Side-chain replacements in a minibinder against a deazaflavin-dependent nitroreductase

This site on a deazaflavin-dependent nitroreductase family protein from Mycobacteriales posed a problem of mixed chemistry. Aromatic and aliphatic side chains lay among charged groups and exposed backbone, so a binder had to cover greasy surface without stranding polar atoms away from water. All structures and outcomes described here came from computation, and none was measured experimentally.

Target sequence: MTDIDPDFDKSELVADTAALDDFNRNVVAEFRANGGKVGGPFEGGTLLLLHTTGAKSGQPRLSPLAYLDVDGKILIVGSYAGAPKDPAWVHNLRANPKARIEVGTDAYDVTARELPADERDATYPKIVERAPVFAEYQAKTTRAIPLFELVRA

Starting binder, 71 residues in three helices: GLTPEEALIEFLINMSNLLPFKVFKELERFIERKFRERKRAGLSFTIEEALAFIEEWLPQRARRRARERNQ

Folding the sequences together gives this model.
């Protein structure tokens, strides 16, 4: 009997990117085996596993993502490295904000709250203080990079 | 399939979602340099090749970080 993994939503990744799918599956496996810690280039980082419902397919999707803790809130940032479009998990959460996360050794349900524009604008500078690269990402695109708070259900 | 430019972009997007920001910026500089070198040489650049370059980069990063701790 083979292991059963949730399929990654191919629409969340650029088509014909199987090698990235394999890489990300290895990250997920290491995360789960080591209490939410991943070594090598991930050491010292803050990762969670985000379980969403595919906006188009309705199928379960799993995304390992870096997150930020800002004022006690778990925030995830839809920067997509400054690309002009949102990552697939943004579309999934907009279609269905009920999600589940794995963080550390914990796993629980969340509601993903997209920050409204005024709160997003007030929060983004705090994101930049923790991770200056996000200023670069915002400068690369005209879209307002969405922020989502993951609120424990 | 992806063009070399598309492969670079998709690789970098994926890594930017996973890595701590400082580590990502270091990797980005390294991978972009590899991309430019290969483009000048008329060589391919695929996602598989970008992933393999991480393995080349990791020991270099470790040596650089060791030197920085000693300064």
């Amino acid at each position: 009997m083979t292991d059963i993994d949730p399929d990654f939503d191919k629409s969340e990744l650029v088509a014909d990117t199987a090698a990235l799918d394999d890489f990300n599956r290895n990250v997920v496996a290491e995360f789960r085996a080591n209490g939410g810690k991943v070594g090598g280039p991930f050491e010292g980082g803050t990762l969670l596993l985000l379980h969403t419902t595919g906006a188009k397919s309705g199928q379960p999707r799993l995304s390992p993502l870096a997150y930020l803790d800002v004022d006690g809130k778990i925030l995830i940032v839809g920067s997509y490295a400054g690309a002009p479009k949102d990552p697939a998990w943004v579309h999934n959460l907009r279609a269905n904000p009920k999600a589940r996360i794995e963080v550390g050794t914990d796993a629980y349900d969340v509601t993903a709250r997209e920050l409204p524009a005024d709160e997003r604008d007030a929060t983004y500078p705090k994101i930049v203080e923790r991770a200056p690269v996000f200023a670069e990402y915002q400068a690369k695109t005209t879209r307002a990079i969405p922020l989502f708070e993951l609120v424990r259900a | 399939g992806l063009t070399p430019e598309e492969a670079l972009i998709e690789f970098l997007i994926n890594m930017s979602n996973l890595l701590p920001f400082k580590v990502f910026k270091e990797l980005e500089r390294f991978i972009e340099r590899k991309f430019r070198e290969r483009k000048r040489a008329g060589l391919s650049f695929t996602i598989e090749e970008a992933l393999a370059f991480i393995e080349e980069w990791l020991p270099q990063r470790a040596r650089r970080r060791a030197r920085e701790r000693n300064q």

Trial 1. Asn14Ile replaced a residue in the binder's first helix that lay against target Leu20 and hydrogen-bonded to target Asn24. With it, the binder was predicted to bind far less tightly than the starting design. Isoleucine still met Leu20 but could not make the hydrogen bond, which was the likely cost.

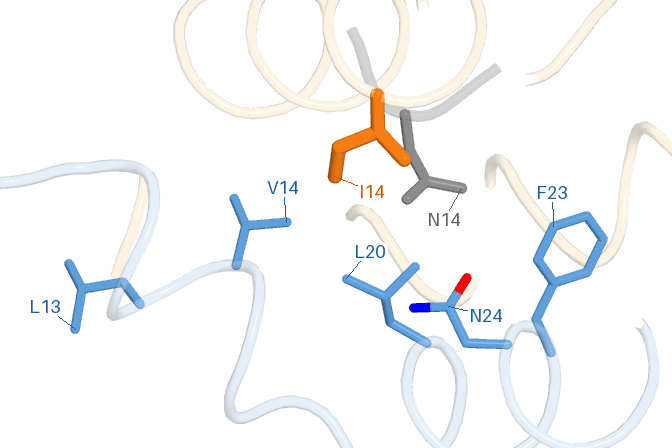
Asn14Ile, with the old side chain in gray, the new one in orange and target residues, including Leu20, Phe23 and Asn24, in blue. Dashes in these pictures mark polar contacts in a single prediction; a bond that most other predictions lack is treated as absent in the text.

Trial 2. Asn17Gln lengthened a first-helix residue that rested on target Leu65 and shared a backbone hydrogen bond with target Ala66. Predicted affinity improved over the starting design, and the replacement was carried forward. Glutamine kept both contacts and added a hydrogen bond to target Trp89, probably because the extra methylene brought its amide within reach.

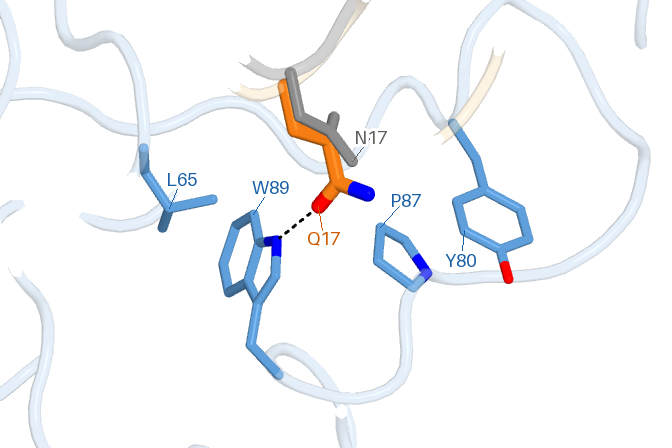
Asn17Gln among target Leu65, Tyr80, Pro87 and Trp89.

Trial 3. Phe11Leu changed a first-helix residue that only grazed target Leu20. Carrying it, the binder was about level with the best design so far in predicted binding, and Phe11 stayed. Leucine was just as peripheral. Elsewhere, binder Leu51 gained contact with target Leu20, while binder Pro20 parted from target Gly45.

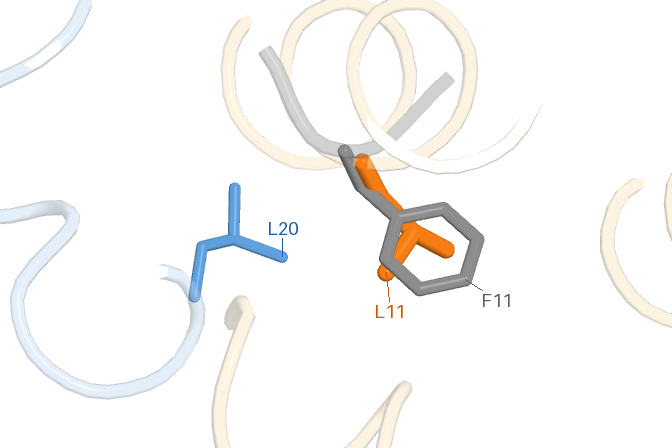
Phe11Leu beside target Leu20.

Trial 4. Ile13Phe and Asn14Val altered neighbours in the first helix, one resting on target Tyr80 and the other engaging target Leu20 and Asn24. With the pair, the binder was predicted to bind less tightly, and neither was kept. Phenylalanine spread across target Tyr80, Ala81 and Ala83, while valine retained only Leu20. The lost hydrogen bond may have outweighed the added packing, although the two effects were not separated.

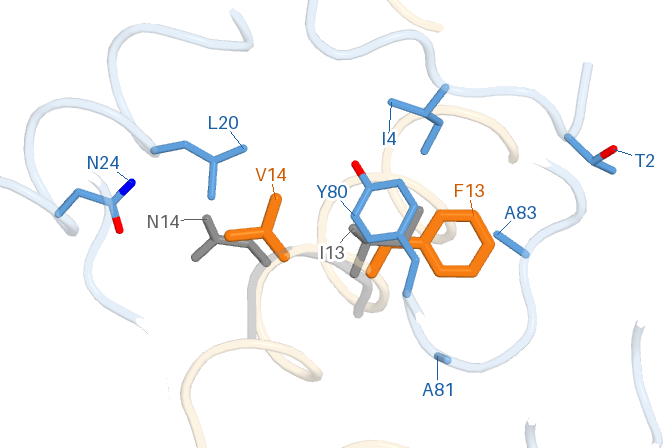
Ile13Phe and Asn14Val with target Leu20, Asn24, Tyr80, Ala81 and Ala83.

Trial 5. Ile47Ser and Leu51Gln made two third-helix positions polar. Ile47 had covered target Thr17 and Leu20, and Leu51 had covered target Ala19 and Phe23. Predicted affinity fell far below that of the best design so far. No reliable bound arrangement emerged, suggesting that this target helix needed a nonpolar partner at one or both positions.

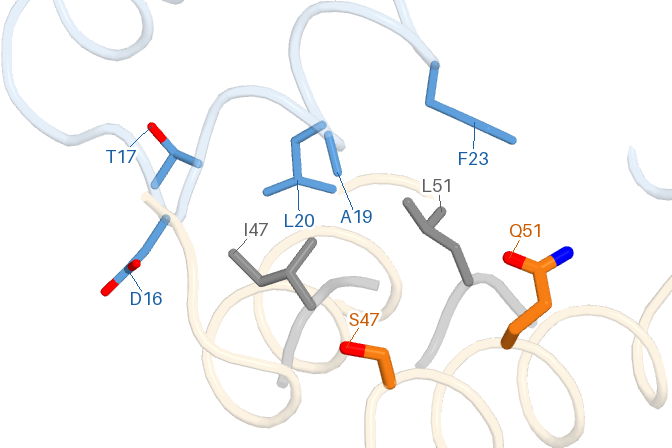
Ile47Ser and Leu51Gln, laid onto the earlier design's pose, with target Thr17, Ala19, Leu20 and Phe23.

Trial 6. Val23Leu enlarged a second-helix residue that sat against target Pro41. Carrying it, the binder was severely impaired in predicted binding and could not be placed with confidence. Leucine was also hydrophobic, so its greater length or different branching was the likelier problem.

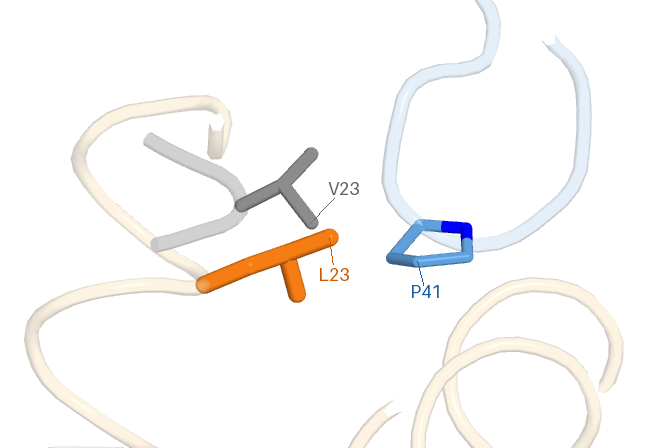
Val23Leu beside target Pro41.

Trial 7. Asn14Asp turned the amide facing target Leu20 and Asn24 into a carboxylate. With it, the binder was predicted to bind far less tightly, and its position on the target was uncertain. Aspartate had nearly the same shape, which pointed to the loss of a hydrogen-bond donor or the cost of burying a charge.

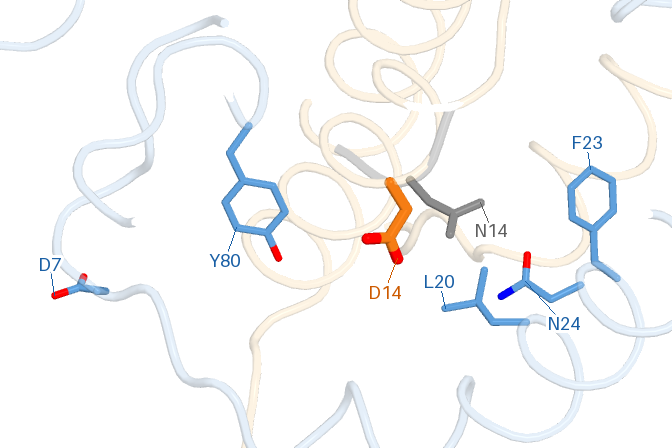
Asn14Asp near target Asp7, Leu20, Phe23 and Asn24.

Trial 8. Asn14Met offered target Leu20 and Asn24 a flexible, nonpolar side chain in place of the same amide. Computed affinity declined steeply from the best design so far. Methionine touched both residues but made no hydrogen bond. Every replacement tried here was consistent with a need for asparagine's neutral polar group.

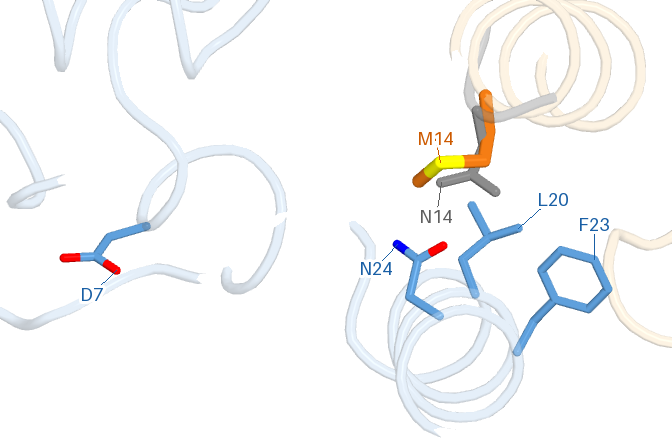
Asn14Met with target Leu20, Phe23 and Asn24.

Trial 9. Ser16Phe put a large ring on the first helix, where serine had lightly brushed target Ala81 and Tyr137. Carrying it, the binder was greatly impaired in modelled binding. No dependable complex was obtained, plausibly because there was too little room for the ring despite serine's sparse contacts.

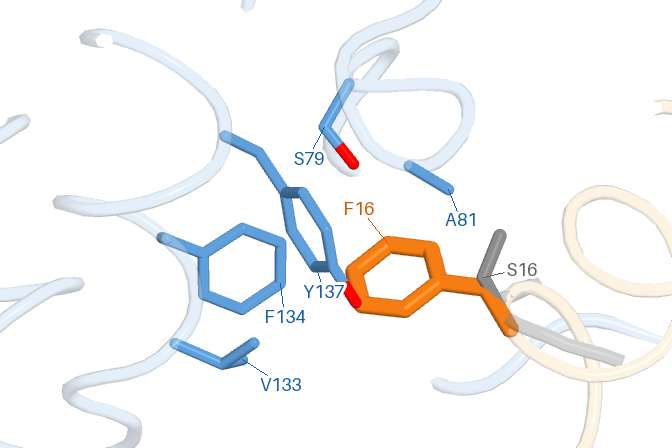
Ser16Phe among target Ala81, Val133, Phe134 and Tyr137.

Trial 10. Met15Glu introduced a charge where the first helix leaned on target Phe23. With it, the binder was expected to bind much less tightly than the best design so far. Its placement was unresolved, but a carboxylate would probably have been poorly solvated against that aromatic surface.

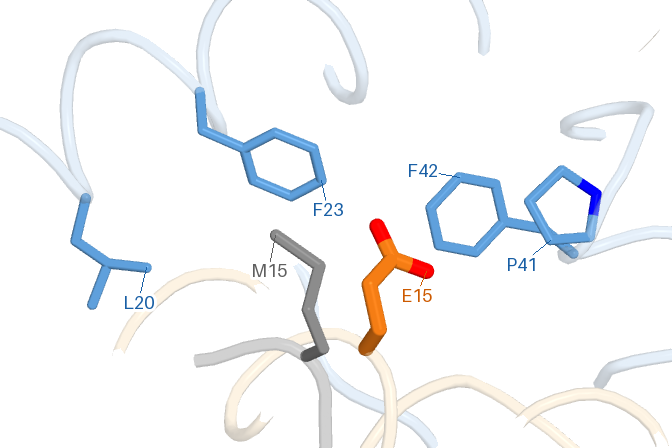
Met15Glu near target Leu20, Phe23, Pro41 and Phe42.

Trial 11. Ile13Thr and Leu51Asn added polarity opposite target Tyr80 and opposite target Ala19 and Phe23, respectively. Predicted affinity dropped sharply. Threonine still met Tyr80, whereas asparagine traded its position's packing for a hydrogen bond to the Ala19 backbone. Together with trial 5, this cast suspicion on losing Leu51, although neither trial isolated it.

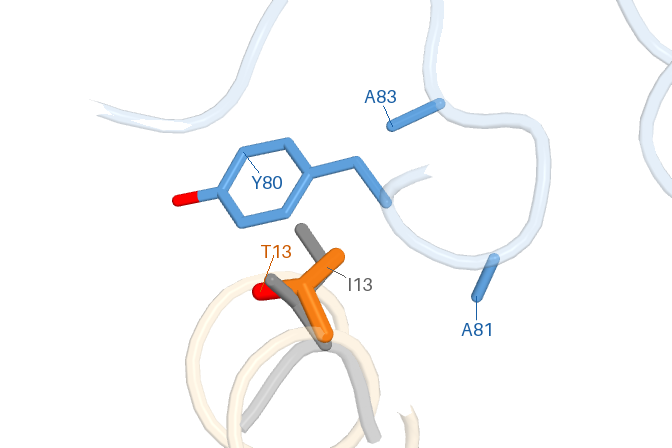
Ile13Thr beside target Tyr80, Ala81 and Ala83.

Trial 12. Ile13Gly removed the side chain resting on target Tyr80, and Arg61His changed a third-helix residue with no lasting target contact. Carrying both, the binder was improved in predicted binding and became the best design so far. Glycine only skimmed Tyr80 and Ala81, while histidine settled against target Pro41. Binder Glu10 gained a hydrogen bond to Tyr80 and a salt bridge to target Lys85, and binder Ser16 hydrogen-bonded to the backbone of target Ala81. The space freed at position 13 may have allowed these bonds, but either replacement could have supplied the gain.

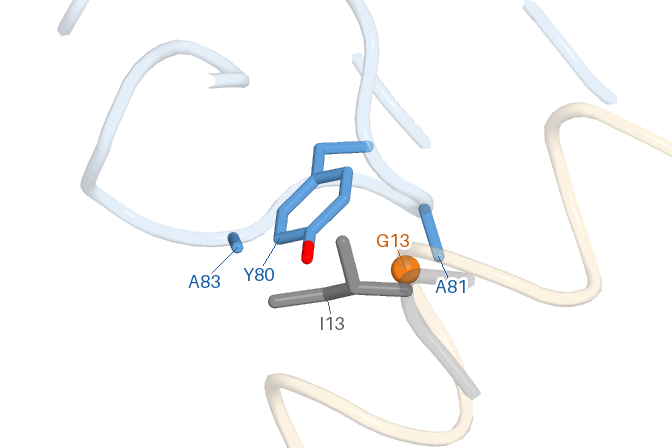
Ile13Gly beside target Tyr80, Ala81 and Ala83.

Trial 13. Trp57Lys and Arg65Asn replaced a third-helix ring lying on target Pro41 and an arginine salt-bridged to target Glu43. With them, the binder was predicted to bind far less tightly. Neither new residue held a consistent target contact, and the binder adopted a different pose, suggesting that at least one of the originals had helped to position it.

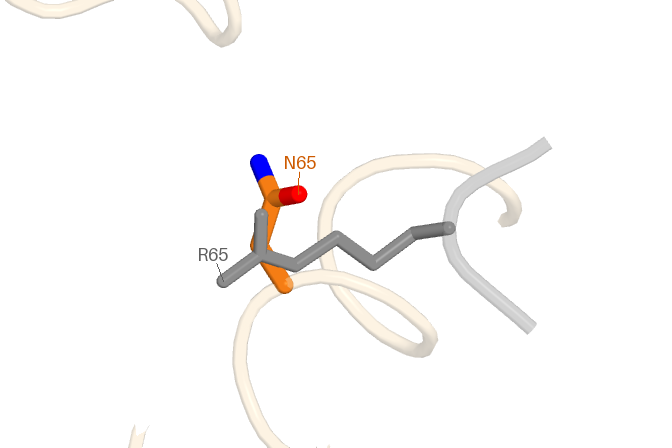
Arg65Asn, with the old binder laid onto the new pose and no target residue close enough to be drawn.

Trial 14. Ile54Tyr enlarged a third-helix residue that scarcely reached target Phe23. Predicted affinity rose above that of the best design so far, and the replacement was kept. Tyrosine packed against Phe23, although binder Ile47 lost contact with target Thr17. The longer aromatic side chain probably filled a gap that isoleucine had left.

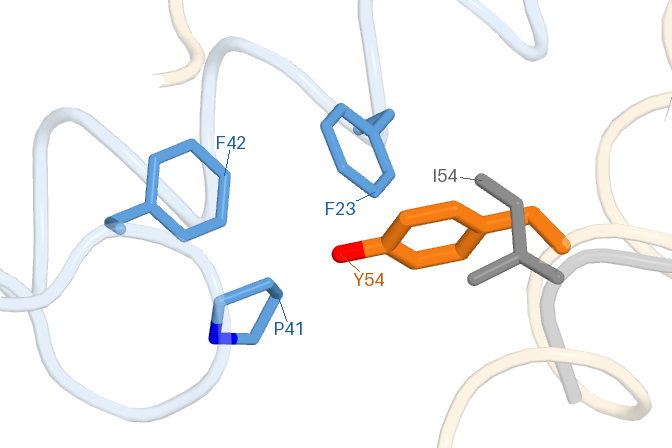
Ile54Tyr with target Phe23, Pro41 and Phe42.

Trial 15. Arg65Met replaced the arginine that paired with target Glu43 and hydrogen-bonded to the backbone of target Gly40. Carrying it, the binder was essentially unchanged in predicted binding, and Arg65 stayed. Methionine made no persistent contact, so those polar bonds seemed to contribute little. This made Trp57Lys the likelier cause of the loss in trial 13, although a penalty from Asn65 could not be excluded.

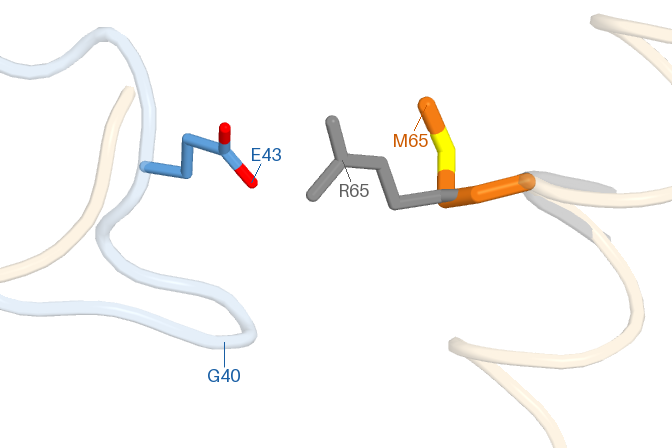
Arg65Met near target Gly40 and Glu43.

Trial 16. Phe24Met removed a second-helix ring seated on target Ala81 and Tyr137. With it, the binder was predicted to bind about as tightly, and Phe24 was retained. Methionine only brushed Tyr137, while binder Glu28 exchanged a salt bridge with target Lys140 for a hydrogen bond to Tyr137. This and other nearby shifts may have offset the lost packing.

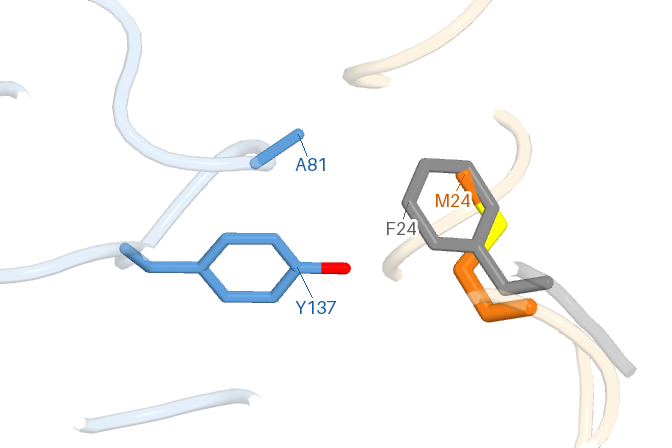
Phe24Met beside target Ala81 and Tyr137.

Trial 17. Gly13Arg placed a long, charged side chain where glycine had hardly met target Tyr80 and Ala81. Predicted affinity showed no real departure from the best design so far, and glycine stayed. Arginine lay along target Tyr80 and Ala83, close to the like charge of Lys85, and the polar bonds gained by binder Glu10 and Ser16 disappeared. The new packing apparently balanced those costs.

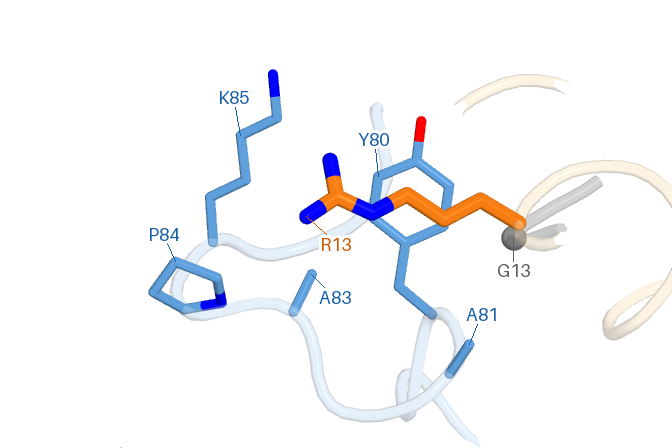
Gly13Arg with target Tyr80, Ala81, Ala83 and Lys85.

Trial 18. Leu51Phe enlarged the third-helix residue covering target Ala19 and Phe23. Carrying it, the binder was about unchanged in computed binding, and Leu51 remained. Phenylalanine kept both contacts and reached target Leu20, while binder Glu48 lost Ala19. Nonpolar character seemed to matter more here than added size.

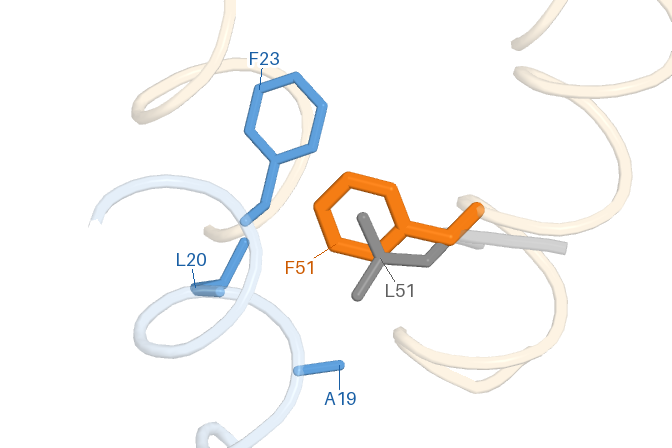
Leu51Phe against target Ala19, Leu20 and Phe23.

The best design overall was that of trial 14, which carried Ile13Gly, Asn17Gln, Ile54Tyr and Arg61His and ranked far above the starting design in predicted binding.

Final sequence: GLTPEEALIEFLGNMSQLLPFKVFKELERFIERKFRERKRAGLSFTIEEALAFYEEWLPQHARRRARERNQ

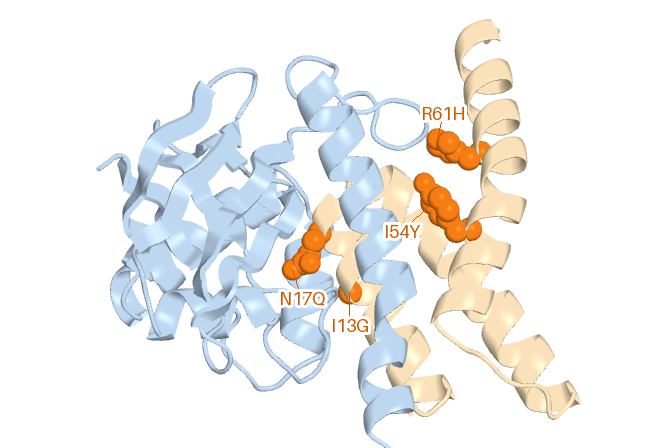
The whole final complex, with the target in pale blue, the binder in pale orange and the side chains that differ from the start as orange spheres.

The predictions favored a hydrophobic interface with two well-placed neutral amides on the binder, Asn14 facing target Asn24 and Gln17 reaching target Trp89. They favored nonpolar or aromatic side chains over the target helix bearing Ala19, Leu20 and Phe23, supplied by binder Met15, Ile47, Leu51 and Tyr54. Around target Pro41, they preferred the binder's compact Val23 and probably its Trp57, with Leu58 and His61 alongside. Binder Leu18, Leu19 and Phe21 also provided hydrophobic contacts but were never varied.

Binder positions 11, 13, 24 and 65 each tolerated a replacement, and position 51 accepted a larger hydrophobic group. The predictions argued against replacing Asn14, adding bulk at positions 16 or 23, putting a negative charge at 15, and making the third helix's hydrophobic face polar.